A nanobody against an NYN domain-containing protein

The surface this nanobody covers is a set of strands and their neighbouring loops on an NYN domain-containing protein from the Telluria group. It mixes tyrosine rings with polar and acidic side chains.

Target sequence: MINAYAYVDGSNLDGVSSQIAEAFANFLPTWSISSARLVNEKLPRTADLRDDDLPDWNLGLNFEAERLSPTEFDQLVSFLSRTAAETQREFVIGGYGPTYQLAEDWGFIGTHVESPTLQFLRKLLVG

Starting nanobody (VHH): QVQLVESGGGSVQAGGSLRLSCAASGSTSNLLTYGWFRQAPGKEREGVAALLDEVDPTYYANSVKGRFTVSLDNAKNTVYLQMNSLKPEDTALYYCAATRAFSANTLRASRYAYWGQGTQVTVSA

A model of the two together, with the target as the first chain:
């Protein structure tokens, strides 16, 4: 069982958070992974949340699957890449394995996704 | 839209035990990660224990491993922290926190969206 997420990366999300949330809300009903759920949480402002490296929102989706089909994977990546182009933001895909103790960021999806990143993510999520 | 209310704090002698409770109310569906944090006077808030799901995995700060146990009662939307073999160094204001997000480090406060007001634990020598 894979426990995974896809979230927008980076800080200063207040200006685009509604656009991103709407994009995910429109995507979820079209995706066959029924466990997929919207995550839309504004984080409390603190001194450590002013760091450009830390997001000010948890925004995207969570999902669980034994594995994705090739079509389900391609749909997710295409959606994230299109949303990246529309919003000028990158998205991170990551998750927990069955034996891991901490979540890991596995790869980043922007308007253009590098072939090694796609190969790695496909091996993790499709098999 | 999520409210967290801690209870169970109090004063106890070193070597004693306390059980903290954190009741979640409001829009609690799909809450994923729960954490306990503590802050002593003049110190920074630190992660104590966290739970991703009601079963596994759980996470503990090294200073509390073997003494503290975090658990979740999904029927009551209540997270517990059982604290045994308490030491004066455990004296702090204890906070419950929650989020729907996965976190690369469940003991880091920066990823938690919802926070309680805290409950005081005082351990006398």

Structures and outcomes alike are computed here, so each verdict comes from a model's view of the interface and none from an experiment. Residues are numbered sequentially along each chain, with no antibody numbering scheme.

At the start, the binder's CDR3 loop lies across the target's Y5, Y7, E41, N58, N62 and Y96, while CDR2 meets Y96, Q101 and L102. Each variant makes its swaps in the best binder so far, called the template.

1. What happens with N30→Q in CDR1 and F102→Q in CDR3? The model finds this variant far less likely to bind. In the template, N30 only grazes the target's R37, whereas F102 rests against the target's N3, A4, Y5, N62 and Y96. The variant has no reliable predicted pose. Trading that ring for a polar amide is the likelier cause, though the swaps are not tested apart.

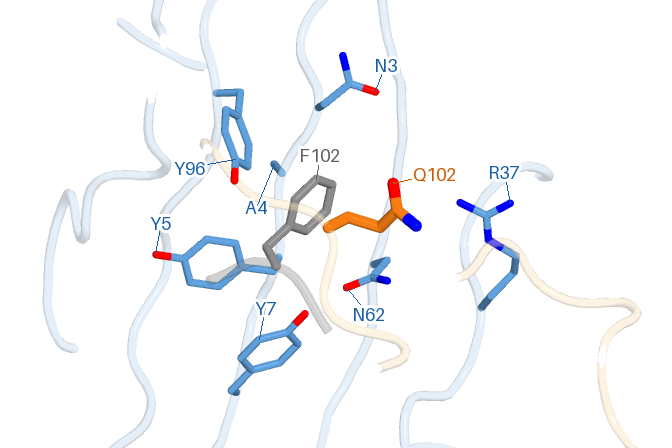
F102→Q laid onto the template's pose, with the old side chain gray, the new one orange and target residues, including Y5, Y7 and Y96, blue. Throughout, dashed lines are the polar contacts of just the one model drawn; some don't hold up in repeat predictions, and the text doesn't count them.

2. How do S103→H and R111→Q in CDR3 fare? Predicted binding is about the same, and the template stays. H103 gives up a backbone hydrogen bond to the target's Y96 but meets Y7 and bonds to N58. Q111 keeps the backbone bond to the target's N58, a link that needs no particular side chain. Elsewhere, F102 gains contact with the target's A103 and Y114 loses its packing against E41, so gains and losses may cancel.

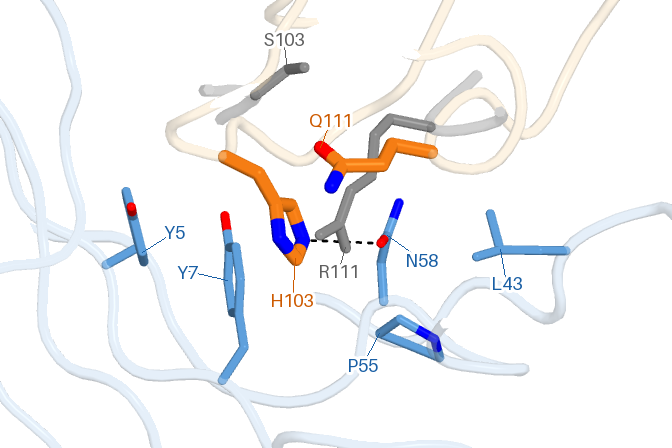
R111→Q and S103→H with the target's Y7, P55 and N58.

3. What do R100→G and Y114→P do in CDR3? They make binding far less likely, by the model. Both original residues lie against the target's E41, and R100 adds a salt bridge to it and backbone hydrogen bonds to E41 and N62. The variant cannot be placed with confidence. Glycine loosens a backbone and proline restricts it, so either may distort the loop.

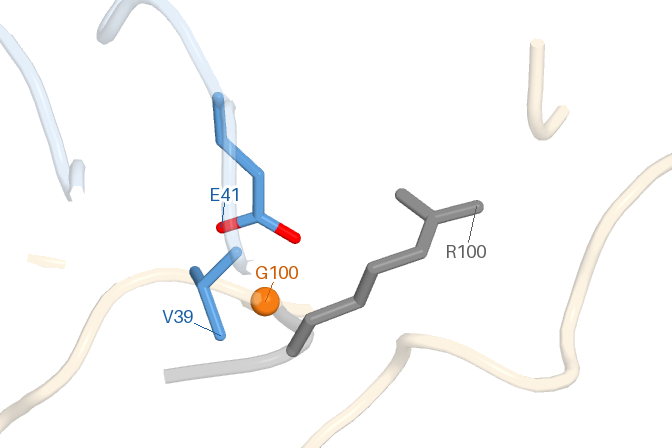
R100→G on the template's pose, beside the target's V39 and E41.

4. What about T99→S, Y112→D and Y114→R, all in CDR3? This variant is predicted to be much less likely to bind, and its pose is uncertain. The template's T99 hydrogen-bonds to the target's E41 and N58, Y112 brushes L43 and P44, and Y114 leans on E41. Serine keeps the hydroxyl, but losing threonine's methyl or turning two rings into charges could unsettle the loop.

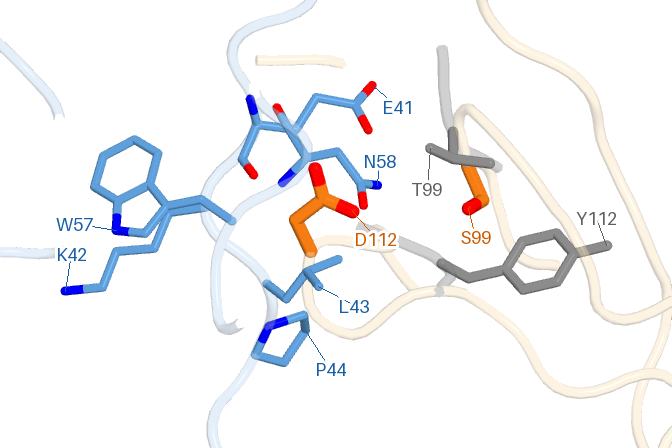
Y112→D and T99→S on the template's pose, near the target's E41, L43, P44 and N58.

5. Where do R100→V and Y114→W lead? The modelled chance of binding falls sharply, and no dependable pose emerges. Valine offers the target's E41 no polar side chain in place of arginine's, and tryptophan puts a larger ring where tyrosine meets that same glutamate. Either mismatch could be responsible.

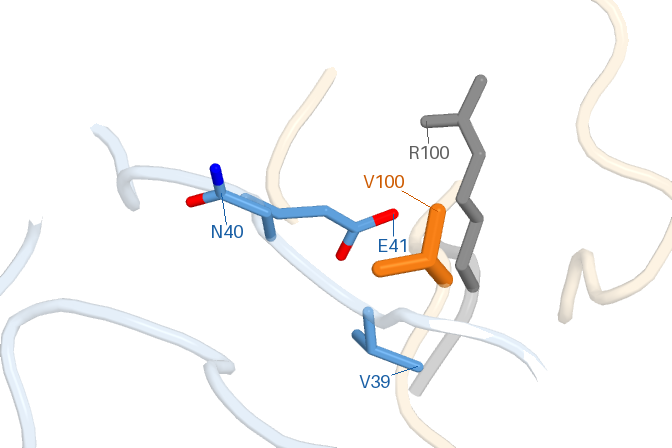
R100→V on the template's pose, with the target's V39, N40 and E41.

6. What follows from T99→H, S110→D and Y114→I in CDR3? Binding becomes far less likely in the model, which cannot settle on a pose. Histidine may not fit where threonine bridges the target's E41 and N58. Aspartate puts a charge where S110 skims the target's nonpolar L43 and L54, and isoleucine removes the ring beside E41.

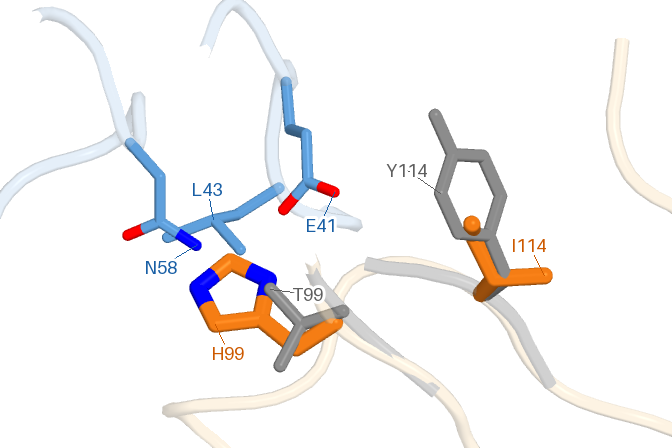
T99→H and Y114→I on the template's pose, with the target's E41, L43 and N58.

7. How does CDR3 take S103→H, A104→V and Y114→W? The variant is less likely to bind, by the model. The template's S103 bonds through its backbone to the target's Y96, and A104 grazes L102 and A103. Neither replacement holds a steady contact, and W114 only skims the target's E41. The larger side chains appear to seat the loop less well.

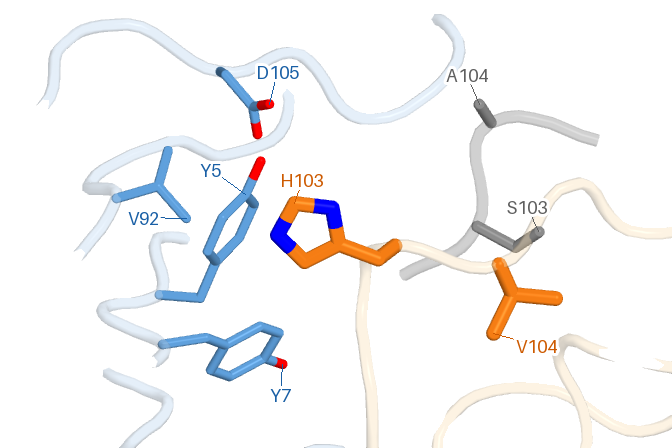
A104→V and S103→H, with the old binder laid onto the new pose, near the target's Y5, Y7, V92 and D105.

8. What comes of R100→S and A104→P in CDR3? The model rates this variant more likely to bind, and it becomes the template. S100 keeps the backbone bonds to the target's E41 and N62 and replaces the salt bridge with a hydrogen bond to E41. P104 lightly touches the target's Y5, A103 and D105. The binder's R108 now meets the target's L54, while F102 leaves N3. A small hydroxyl may suit E41, and proline may steady the loop, but the credit cannot be divided.

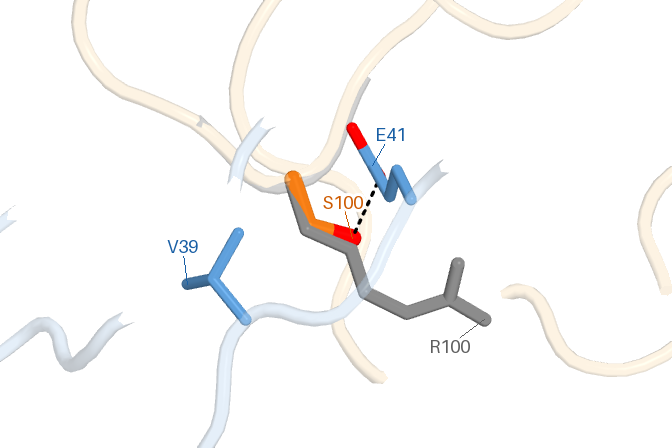
R100→S beside the target's V39 and E41.

9. What happens with T99→K and A113→W in CDR3? Binding is predicted to be far less likely, with no trustworthy pose. The template's T99 bonds to the target's E41 and N58, and A113 sits against E41. Lysine could in principle pair with that glutamate, but both new side chains are much larger and probably crowd it.

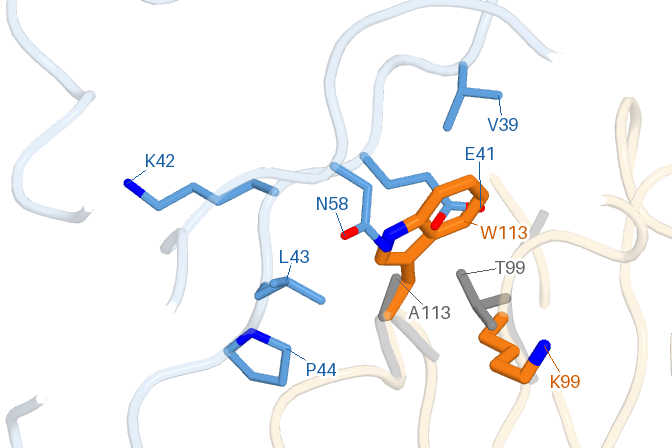
A113→W and T99→K on the template's pose, around the target's E41, L43 and N58.

10. How do V55→E in CDR2 and S100→E and F102→R in CDR3 fare? They leave the nanobody much less likely to bind in the model, and its placement is unresolved. V55 lies against the target's Y96 and Y100, and F102 against Y5 and Y96, so both swaps bring charge to aromatic surfaces. E100 may also repel the target's E41, to which serine donates a hydrogen bond.

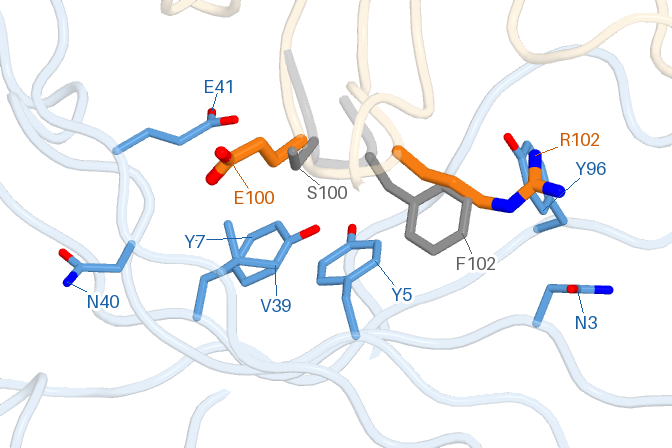
F102→R and S100→E on the template's pose, with the target's Y5, Y7, E41 and Y96.

11. What about E54→Y and V55→M in CDR2, with T99→H in CDR3? By the model, this variant is far less likely to bind and has no convincing pose. The template's E54 has no stable target contact, while V55 meets the target's Y96 and Y100. Disturbing T99's bonds to the target's E41 and N58 is a plausible cause, since every variant changing it so far fares badly, though always alongside other swaps.

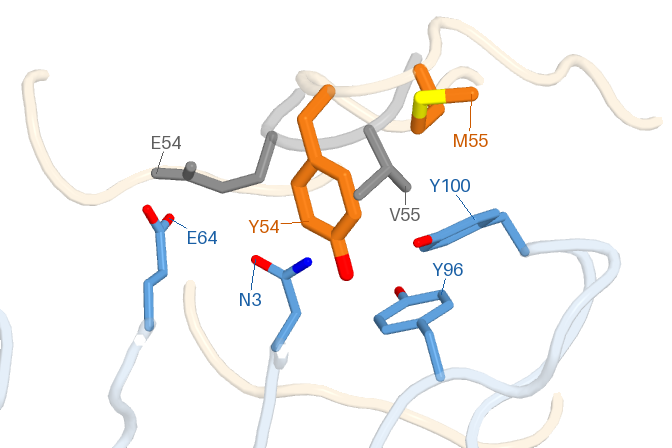
V55→M and E54→Y with the target's N3, E64, Y96 and Y100.

12. Where do V55→I in CDR2 and F102→L in CDR3 lead? Binding becomes more likely, by the model, and both swaps enter the template. L102 keeps the packing against the target's A4, Y5 and Y96 and the backbone bond to Y7, gaining N3 and losing N62. I55 makes no steady contact here, where valine meets the target's Y96 and Y100. Position 102 evidently needs no ring, although the contacts do not clearly explain the gain.

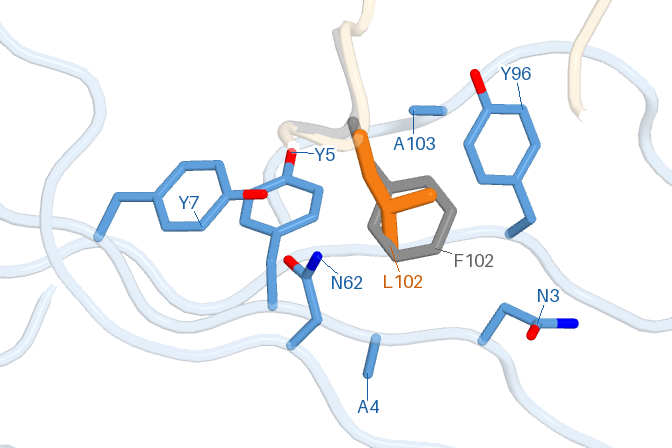
F102→L among the target's N3, A4, Y5, Y7 and Y96.

13. What do Y59→R in CDR2 and Y112→F and Y114→S in CDR3 do? The predicted likelihood of binding drops steeply. R59 still bonds to the backbone of the target's Q101 but loses tyrosine's packing against Q101 and L102. F112 grazes the target's L43 and P44 as before, and S114 loses a faint touch on E41. The salt bridge from binder R45 to target D48 also goes, as does R111's backbone bond to N58, suggesting a wider loosening.

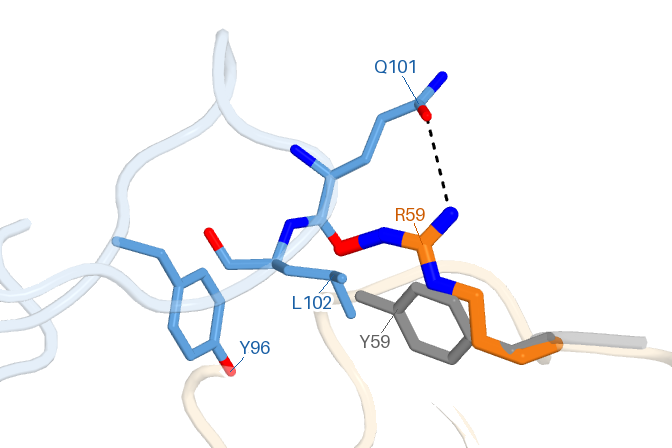
Y59→R with the target's Y96, Q101 and L102.

14. What follows from L52→V in CDR2 and Y114→F in CDR3? The model finds binding about as likely as before, so neither swap is kept. The shorter V52 scarcely reaches the target's Y96, while F114 sits more closely against E41 than tyrosine does. Binder R45 loses its salt bridge to target D48, and binder L102 its contact with A4. The hydroxyl at 114 seems dispensable.

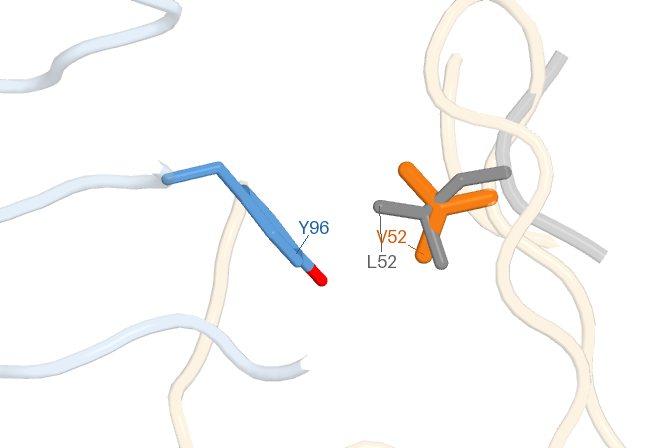
L52→V beside the target's Y96.

15. How does CDR3 take A101→S, L102→I and P104→H? This variant is far less likely to bind, by the model. S101 gives up packing against the target's Y7 and bonds to E41 and N58. I102 keeps most of leucine's contacts, and H104 reaches beyond the target's A103 to E104 and D105. Binder R111 gains a salt bridge to target D56, but both it and T99 lose their bonds to N58. Serine may compete with T99, so that new bonds come at the cost of an existing network.

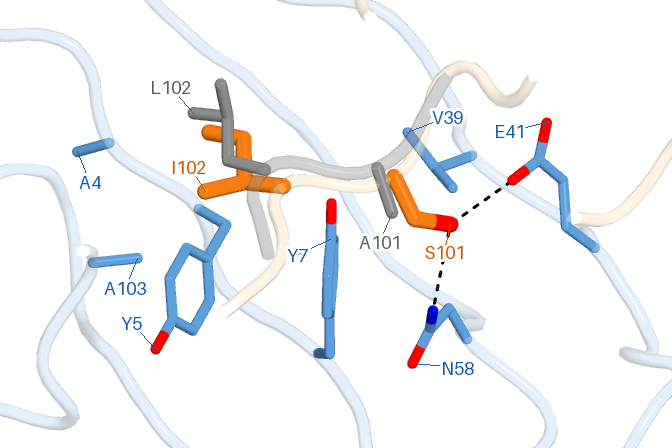
L102→I and A101→S with the target's Y5, Y7, E41 and N58.

16. What comes of L52→V and D53→R in CDR2, with R108→K in CDR3? The model judges the variant more likely to bind, making it the new template. Where R108 only brushes the target's L54, K108 lies against it and forms a salt bridge with D51. The binder's framework residues R45 and W115 also gain contact with the target's L49. V52 eases away from the target's Y96, and position 53 has no steady contact before or after. Lysine is thus the likeliest contributor, though no variant isolates it.

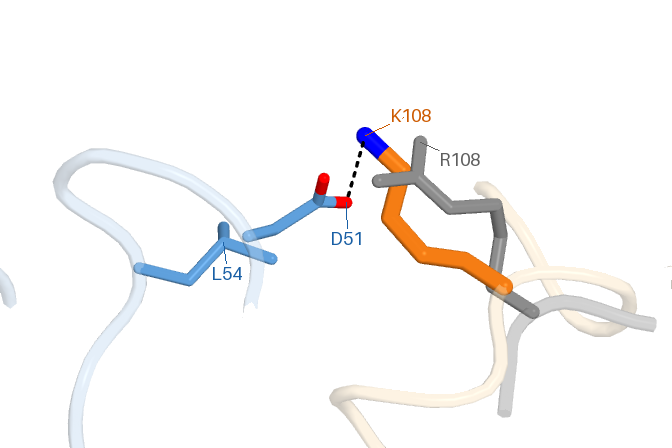
R108→K with the target's D51 and L54.

17. What happens with L32→G in CDR1 and L102→K in CDR3? Binding is much less likely in the model, and the template stands. G32 loses a light touch on the target's N62. K102 keeps the target's Y5 and Y7, meets N62, bonds to N3 and pairs with E64, but it leaves Y96 and approaches the positive R37. Binder R45 also loses the target's D48 and L49, and P57 loses Y96. Repulsion and the cost of burying a charge may outweigh the new bonds, and glycine may loosen CDR1.

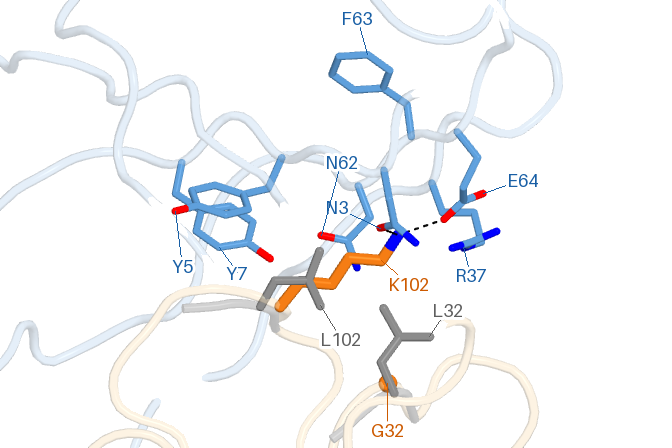
L102→K and L32→G with the target's N3, Y5, R37, N62 and E64.

The best design is variant 16, which the model finds far more likely to bind than the start, with a confidently predicted interface. It carries L52→V, D53→R, V55→I, R100→S, F102→L, A104→P and R108→K.

Final sequence: QVQLVESGGGSVQAGGSLRLSCAASGSTSNLLTYGWFRQAPGKEREGVAALVREIDPTYYANSVKGRFTVSLDNAKNTVYLQMNSLKPEDTALYYCAATSALSPNTLKASRYAYWGQGTQVTVSA

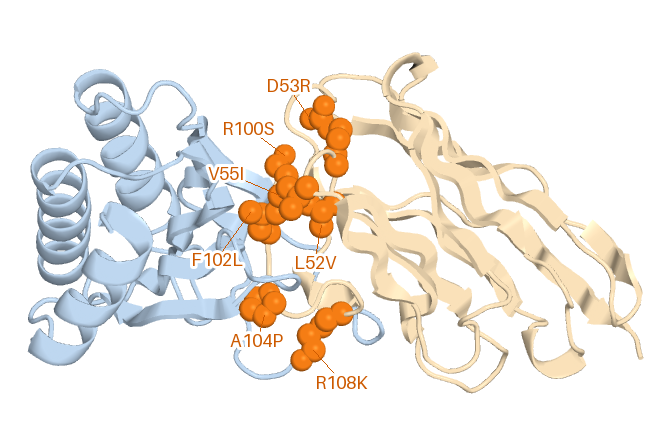
The whole final complex, with the target pale blue, the binder pale orange and side chains that differ from the start as orange spheres.

Against this target, the predictions favor an interface carried by CDR3, though every preference is inferred from swaps made in groups. Compact residues suit the polar centre: binder T99 and S100 hydrogen-bond to the target's E41, T99 also holds N58, and A101 and A113 fit alongside. Binder position 102 favors a hydrophobic side chain, leucine in the best design, against the target's Y5 and Y96, with its backbone bonded to Y7. Binder P104 rests on the target's A103 to D105, and K108 supplies both a charge for D51 and a nonpolar stem for L54.

Around this core, the binder's I55, P57 and Y59 gather at the target's Y96 in the final model. Framework R45 and W115 cover the target's L49, with R45 also pairing with D48. The predictions favor keeping tyrosine at binder position 59 and tyrosine or phenylalanine at 114. They weigh against replacing T99, crowding the target's E41 or facing it with another acid, and putting a polar or charged side chain at binder position 102, even one that makes new bonds.